# Tuning a minibinder against glycerate kinase

The target is glycerate kinase, or possibly one domain of it: MKEEINQLIIQNLSDDIGLKASDAATYKALYEITQKQLKEILNIIDSNEELKAKLEEVRGEMTNGNQ

The starting design is a 94-residue minibinder: SRAMVRTAARAVRVARKLARQIKELSKRANKANAGKDPHGRLRLKLLRALIFFAKFLKRILQRENRKLGGKDRLVRSLIRALREIIGTLEEVAS

Modelled complex:
Amino acid sequence: MKEEINQLIIQNLSDDIGLKASDAATYKALYEITQKQLKEILNIIDSNEELKAKLEEVRGEMTNGNQ
Amino acid sequence: SRAMVRTAARAVRVARKLARQIKELSKRANKANAGKDPHGRLRLKLLRALIFFAKFLKRILQRENRKLGGKDRLVRSLIRALREIIGTLEEVAS
């Protein structure tokens, strides 16, 4: 399932926010827009069980060449 | 399935818009910081995640295209859009 991928993205964004307290406004805007839109993309994907299942299948093929 | 393709189309529309925004903001960020970007590695993590999902969607739609005999205009257009999205994001990440 794509839950592990979703969790990894959320964790990476959370860690990145903690490191960016002194960031330039432009990098903060890039971060926030990317975070929001990635979440929207994942919500759209999760709305269709066939698409979600196929993404998990492809993720296994592309990321776990040795599992 | 036709519903899966429509859902993928919605995701691609959001991803295309996001890729354009990332490209524009990355140009502004690089200009403002004169090439010194201490946060570039964190930006790459976000770009890699998005590139990863775009490549997954492209692979799925390529498989669907083969099932449909290569004749579905929507599926072909989504594959082209995903190639454009991936190219844009990889250019930003380079």

The site is almost entirely helical. The binder's first helix runs along target residues L30, I33, Q37, I41, I44 and L51. Its third helix meets target T34, L38, L55, V58 and M62, with a salt bridge to target E61, and the stretch between these two helices lies by target T26 and Y27.

All structures and binding effects here are computational estimates, and none has been checked by experiment. Each variant is compared with the parent sequence, meaning the best design up to that point, and every substitution is in the binder.

## N33->D

What does a negative charge do in the binder's second helix? The variant scores level with the parent sequence and is not kept. Binder N33 only grazes target Y27, and the aspartate has no lasting partner. The pose shifts, so that binder I22, for example, trades target L30 for T34.

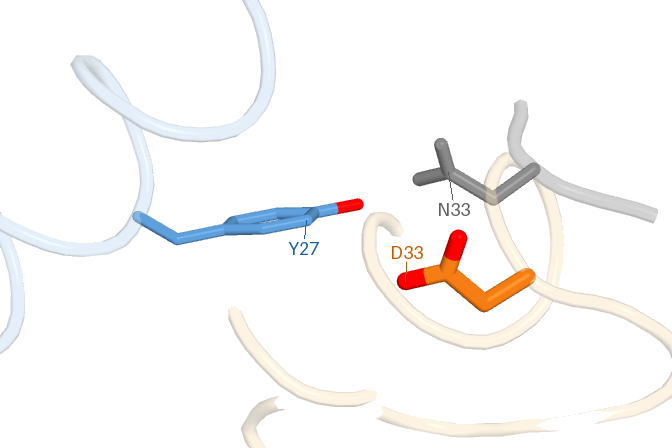
N33->D beside target Y27, with the old side chain gray, the new one orange and target residues blue. Here and below, any dashes link polar atoms that lie close in one sampled model; only those that persist from model to model count as bonds in the text.

## K45->N

Does it matter if a third-helix lysine becomes a shorter, neutral asparagine? The score is essentially unchanged, and the lysine stays. It brushes target N12 and D16, while asparagine brushes N12 and D15, suggesting a position on the fringe of the interface.

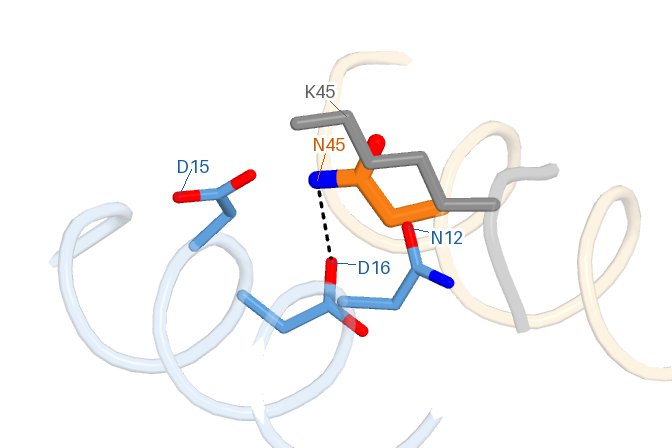
K45->N with target N12, D15 and D16.

## L57->F

How does an aromatic ring fare in place of this third-helix leucine? It scores below the parent sequence and is dropped. Leucine rests against target L55, whereas phenylalanine meets target I45 and L51. Some contacts form elsewhere, but binder F56 loses target R59 and M62, and binder I60 loses target L55. The larger ring may be unseating its neighbors.

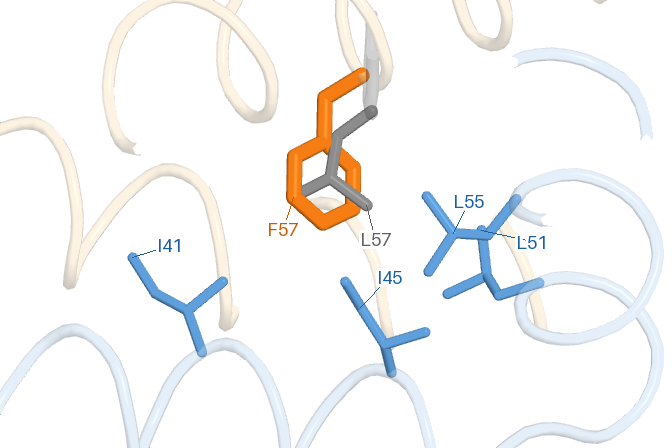
L57->F among target I41, I45, L51 and L55.

## L18->K + K45->V

What if the first helix gains a lysine while the third loses one? This pair scores far below the parent sequence and is discarded. Binder L18 lies against target I33 and Q37 in the parent, and binder K45 skims target N12 and D16, but the variant cannot be placed reliably on the target. Burying a charge at position 18 is a plausible cause, although neither substitution is tested alone.

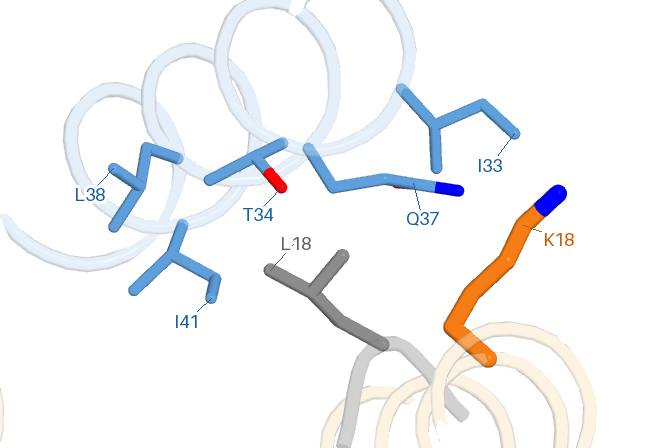
L18->K laid onto the parent's pose, with target I33, T34, Q37, L38 and I41.

## R28->F

What comes of trading arginine for phenylalanine at the end of the first helix? The two versions score about alike, so arginine remains. The ring settles against target T26, which arginine hardly reaches, but binder A29 loses its own contact with that threonine. One contact may simply be replacing another.

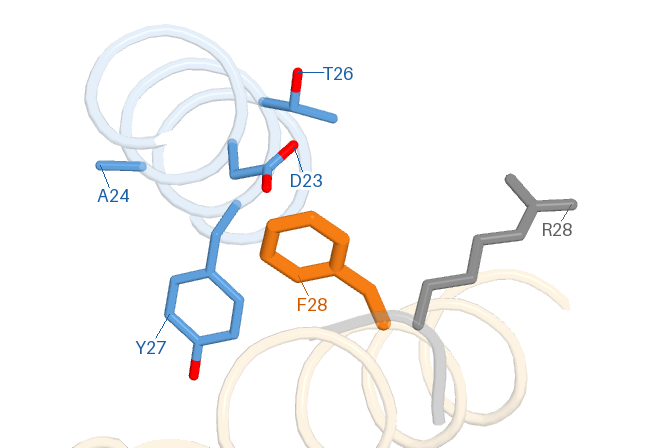
R28->F near target D23, A24, T26 and Y27.

## S1->R + A8->L

How does the binder's N-terminal end respond to two larger side chains? The result scores far below the parent sequence, and neither is kept. In the parent, binder S1 hydrogen-bonds to target E50 and binder A8 sits just within reach of target L51. Arginine and leucine might seem natural partners for these, yet the variant has no dependable pose, so contacts cannot show which is responsible.

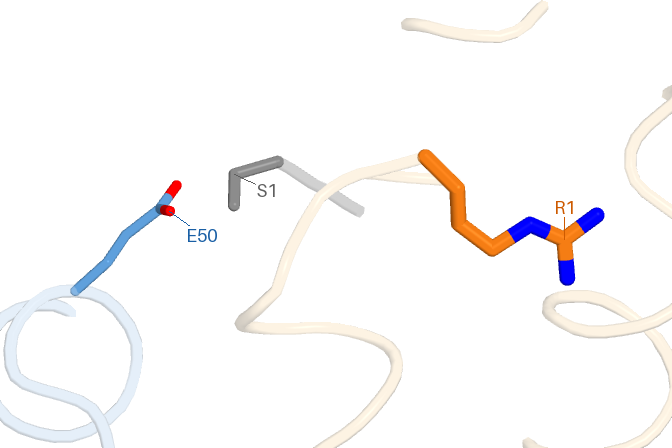
S1->R overlaid on the parent's pose, beside target E50.

## N33->D + F56->M

What happens when the aspartate at position 33 is paired with a third-helix methionine? The variant scores above the parent sequence, and both substitutions carry forward. Binder D33 again has no steady partner, and M56 covers the same target residues as phenylalanine: L55, V58, R59 and M62. Binder F52 now reaches target M62, and binder S1 adds a backbone hydrogen bond to target E50, while a few other contacts lapse.

Since N33->D alone makes no difference, the gain likely comes from the methionine or from the combination.

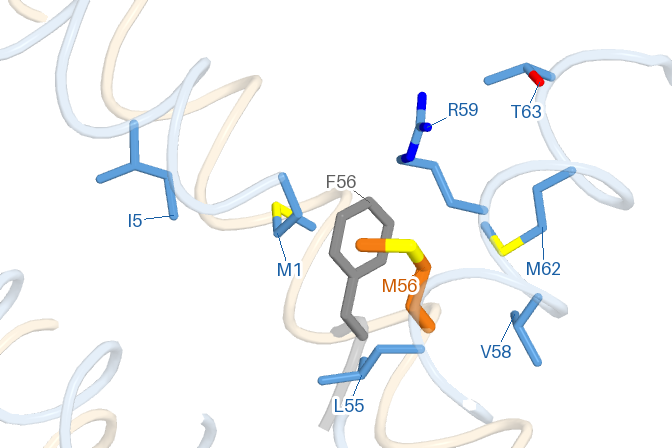
F56->M with target residues including L55, V58, R59 and M62.

## L46->D + R63->A

What is the effect of putting aspartate and alanine at two contact positions in the third helix? The variant scores on a par with the parent sequence, which stays in place. Binder L46's contact with target T34 disappears, as does binder R63's salt bridge to target E61. New contacts may compensate, including a backbone hydrogen bond between binder G40 and target Y27.

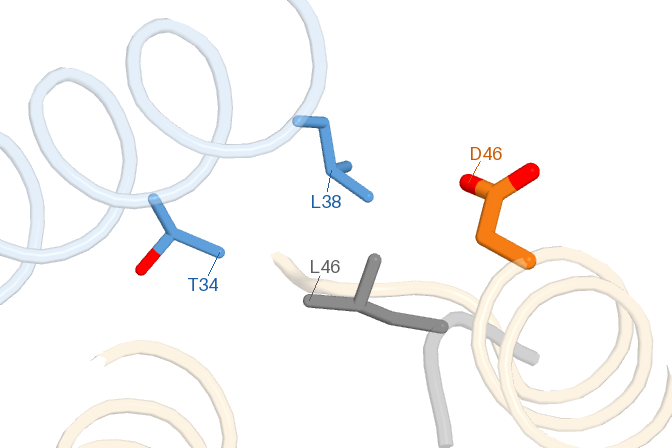
L46->D with target T34 and L38.

## R28->E

Does reversing the charge at position 28 change anything? The score hardly moves, and the glutamate is not adopted. Neither side chain holds a steady contact with the target from this end of the first helix, which probably explains the indifference.

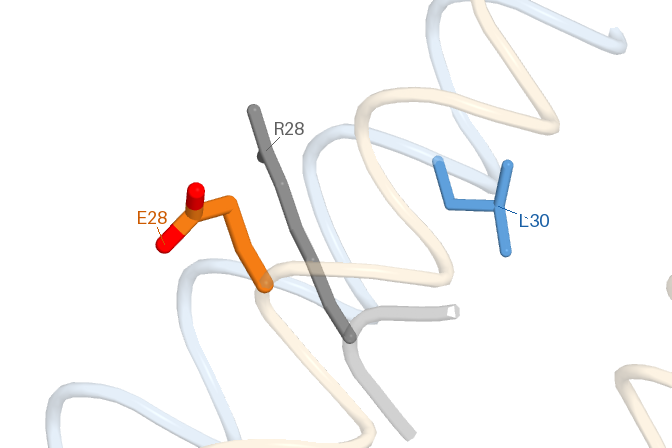
R28->E with target L30.

## F53->T

How does a small, polar threonine compare with phenylalanine in the middle of the third helix? Threonine scores above it and joins the parent sequence. The ring presses against target I41, I45 and L55, while threonine only skims target L38, I41, L42 and I45.

Contacts appear elsewhere: binder A11, I22 and R43 meet target I44, L30 and Y27, respectively. One reading is that removing bulk lets both long helices settle more comfortably on the target.

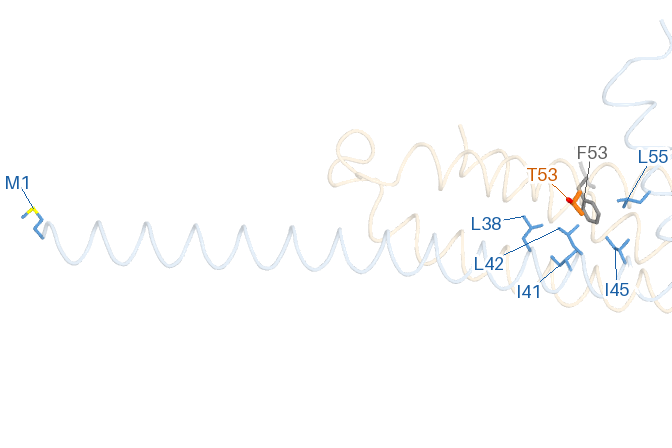
F53->T with target residues including L38, I41, L42, I45 and L55.

## A8->I + A29->V

What if two alanines become branched hydrophobic residues? The variant scores about even with the parent sequence, and both alanines stay. In the first helix, I8 firms up a faint contact with target L51, and in the loop, V29 adds target T26 to Y27. Binder A11 loses target I44 and binder I60 loses target L51, however, perhaps cancelling the gains.

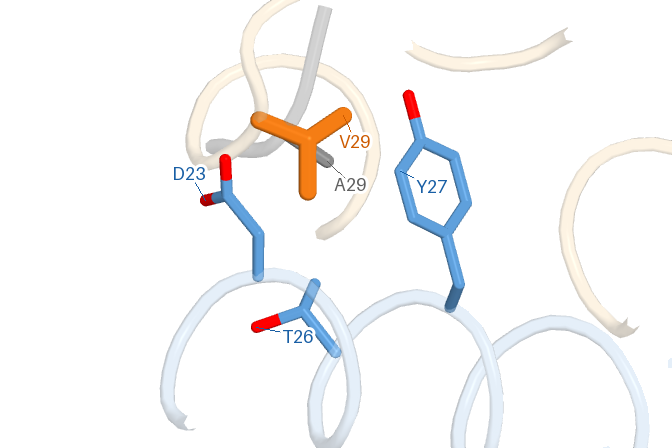
A29->V beside target D23, T26 and Y27.

## L25->F

How does phenylalanine suit position 25 of the first helix? It scores much as leucine does and is left out. Leucine touches target A29 and L30, whereas the ring touches target T26, Y27 and L30. This surface seems to accept either hydrophobic shape.

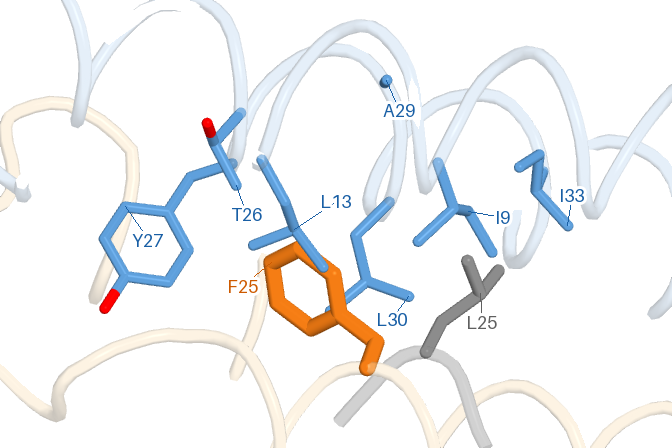
L25->F with target residues including T26, Y27, A29 and L30.

## M56->Y

What does tyrosine do at position 56? It scores level with methionine, which is retained. Both cover target L55, V58, R59 and M62, although with tyrosine, binder F52 and R59 lose touch with target M62. An aromatic ring is evidently tolerated, and the contacts at this position do not explain the earlier gain over phenylalanine.

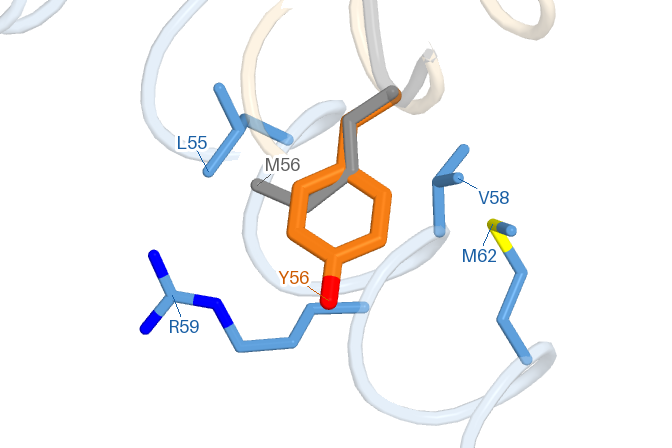
M56->Y against target L55, V58, R59 and M62.

## R43->F

What follows when an arginine early in the third helix becomes phenylalanine? This variant scores above the parent sequence and takes its place. Arginine lies along target Y27 and L30, while phenylalanine sits against target L30, Y31 and T34. Binder H39 also gains contacts with target Y27, K28 and Y31. A patch built around leucine and tyrosine plausibly suits a nonpolar ring better than a charged group that prefers water.

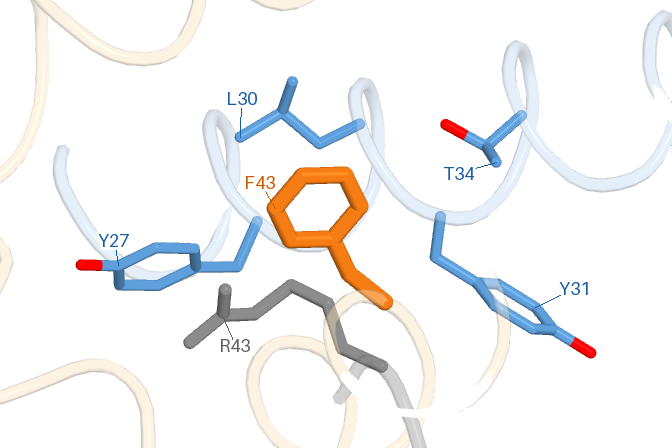
R43->F among target Y27, L30, Y31 and T34.

## A29->P + D37->L

How do proline and leucine fare in the binder's connecting loops? Together they score about the same as the parent sequence and are not carried forward. Binder P29 keeps target T26 and Y27, binder L37 keeps target Y27, and both reach target D23. Nonpolar contact with an aspartate may offer little, and binder R59 also loses its salt bridge to target E61.

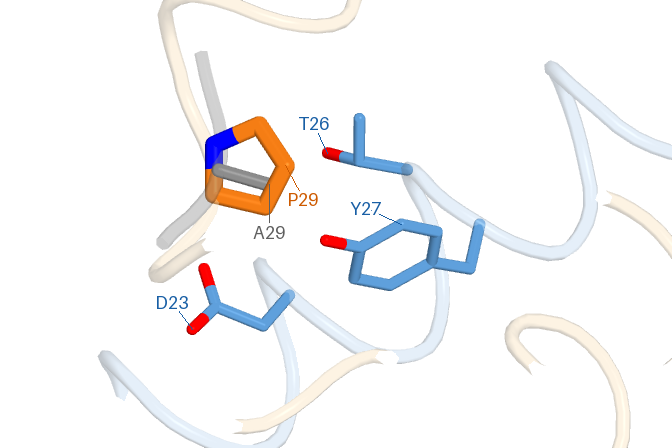
A29->P near target D23, T26 and Y27.

## L42->G + F52->H

What do glycine and histidine do in place of two hydrophobic third-helix residues? The variant scores far below the parent sequence and is set aside. Binder L42 rests on target Y31, and binder F52 on target M62 and T63. Neither replacement holds a contact, and the binder takes a different pose. Lost hydrophobic packing and glycine's tendency to loosen helices could both contribute, but their effects cannot be separated.

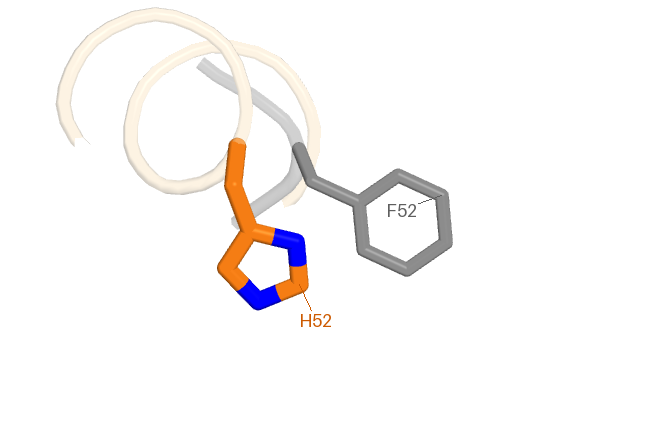
F52->H with the parent binder laid onto the variant's pose and no target residue close enough to draw.

## N30->F

Does a large ring at loop position 30 make a difference? The score stays about where it is, so asparagine remains. A backbone hydrogen bond to target Y27 gives way to one with target D23, and the ring finds no steady packing of its own.

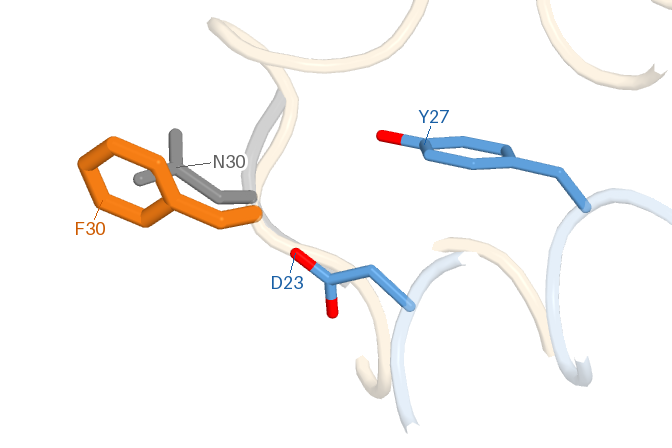
N30->F with target D23 and Y27.

## A29->V + A49->R

What if valine at loop position 29 comes with an arginine in the third helix? The pair scores alongside the parent sequence and is not adopted. Valine adds target D23 to T26 and Y27, while arginine, like alanine, only grazes target L38. Binder A34 gains a backbone hydrogen bond to target Y27, possibly offset by the loss of binder R59's salt bridge to target E61.

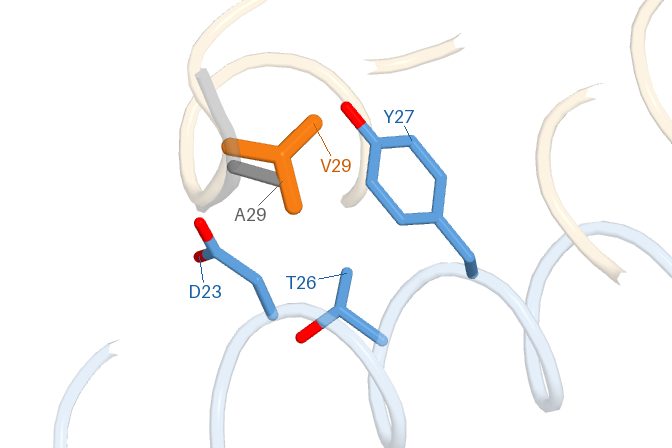
A29->V with target D23, T26 and Y27.

## L18->A

How does trimming this first-helix leucine to alanine turn out? The variant scores level with the parent sequence, which keeps its leucine. Of target I33, T34 and Q37, alanine retains only Q37. Its neighbors may make up the difference, as binder Q21 hydrogen-bonds to target Q37 and binder I22 reaches target T34.

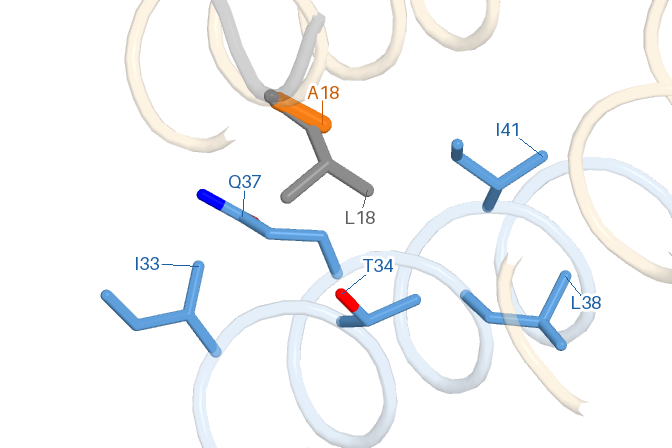
L18->A with target I33, T34, Q37, L38 and I41.

## The resulting design and what the target wants

The best design carries N33->D + R43->F + F53->T + F56->M. It scores far above the start, with a confidently predicted interface.

Its sequence is: SRAMVRTAARAVRVARKLARQIKELSKRANKADAGKDPHGRLFLKLLRALIFTAKMLKRILQRENRKLGGKDRLVRSLIRALREIIGTLEEVAS

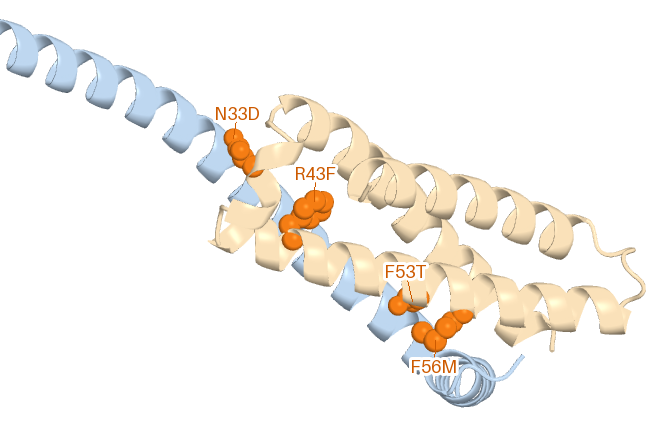
The whole final complex, with the target pale blue, the binder pale orange and side chains that differ from the start as orange spheres.

The predictions favor a largely hydrophobic third helix that engages two patches. At one, binder F43, supported by H39, L42 and L46, covers the target from Y27 to Q35, and a ring is preferred to arginine at position 43. At the other, binder F52, M56 and I60 cover the area around target L55 and M62, with tyrosine also acceptable at 56. Between the patches, modest size is favored: threonine over phenylalanine at binder position 53, and leucine over phenylalanine at 57.

The first helix supplies a second strip of contacts through binder M4, T7, V14, L18, I22 and L25, and it tolerates alanine at 18 or phenylalanine at 25. At the edges, binder S1 hydrogen-bonds to target E50, and binder R59 and R63 pair with target E61. Adding bulk at binder positions 28 to 30 brings no predicted gain in binding.

The predictions argue most strongly against three paired changes in the binder: lysine at 18 with valine at 45, arginine at 1 with leucine at 8, and the joint loss of the hydrophobic side chains at 42 and 52.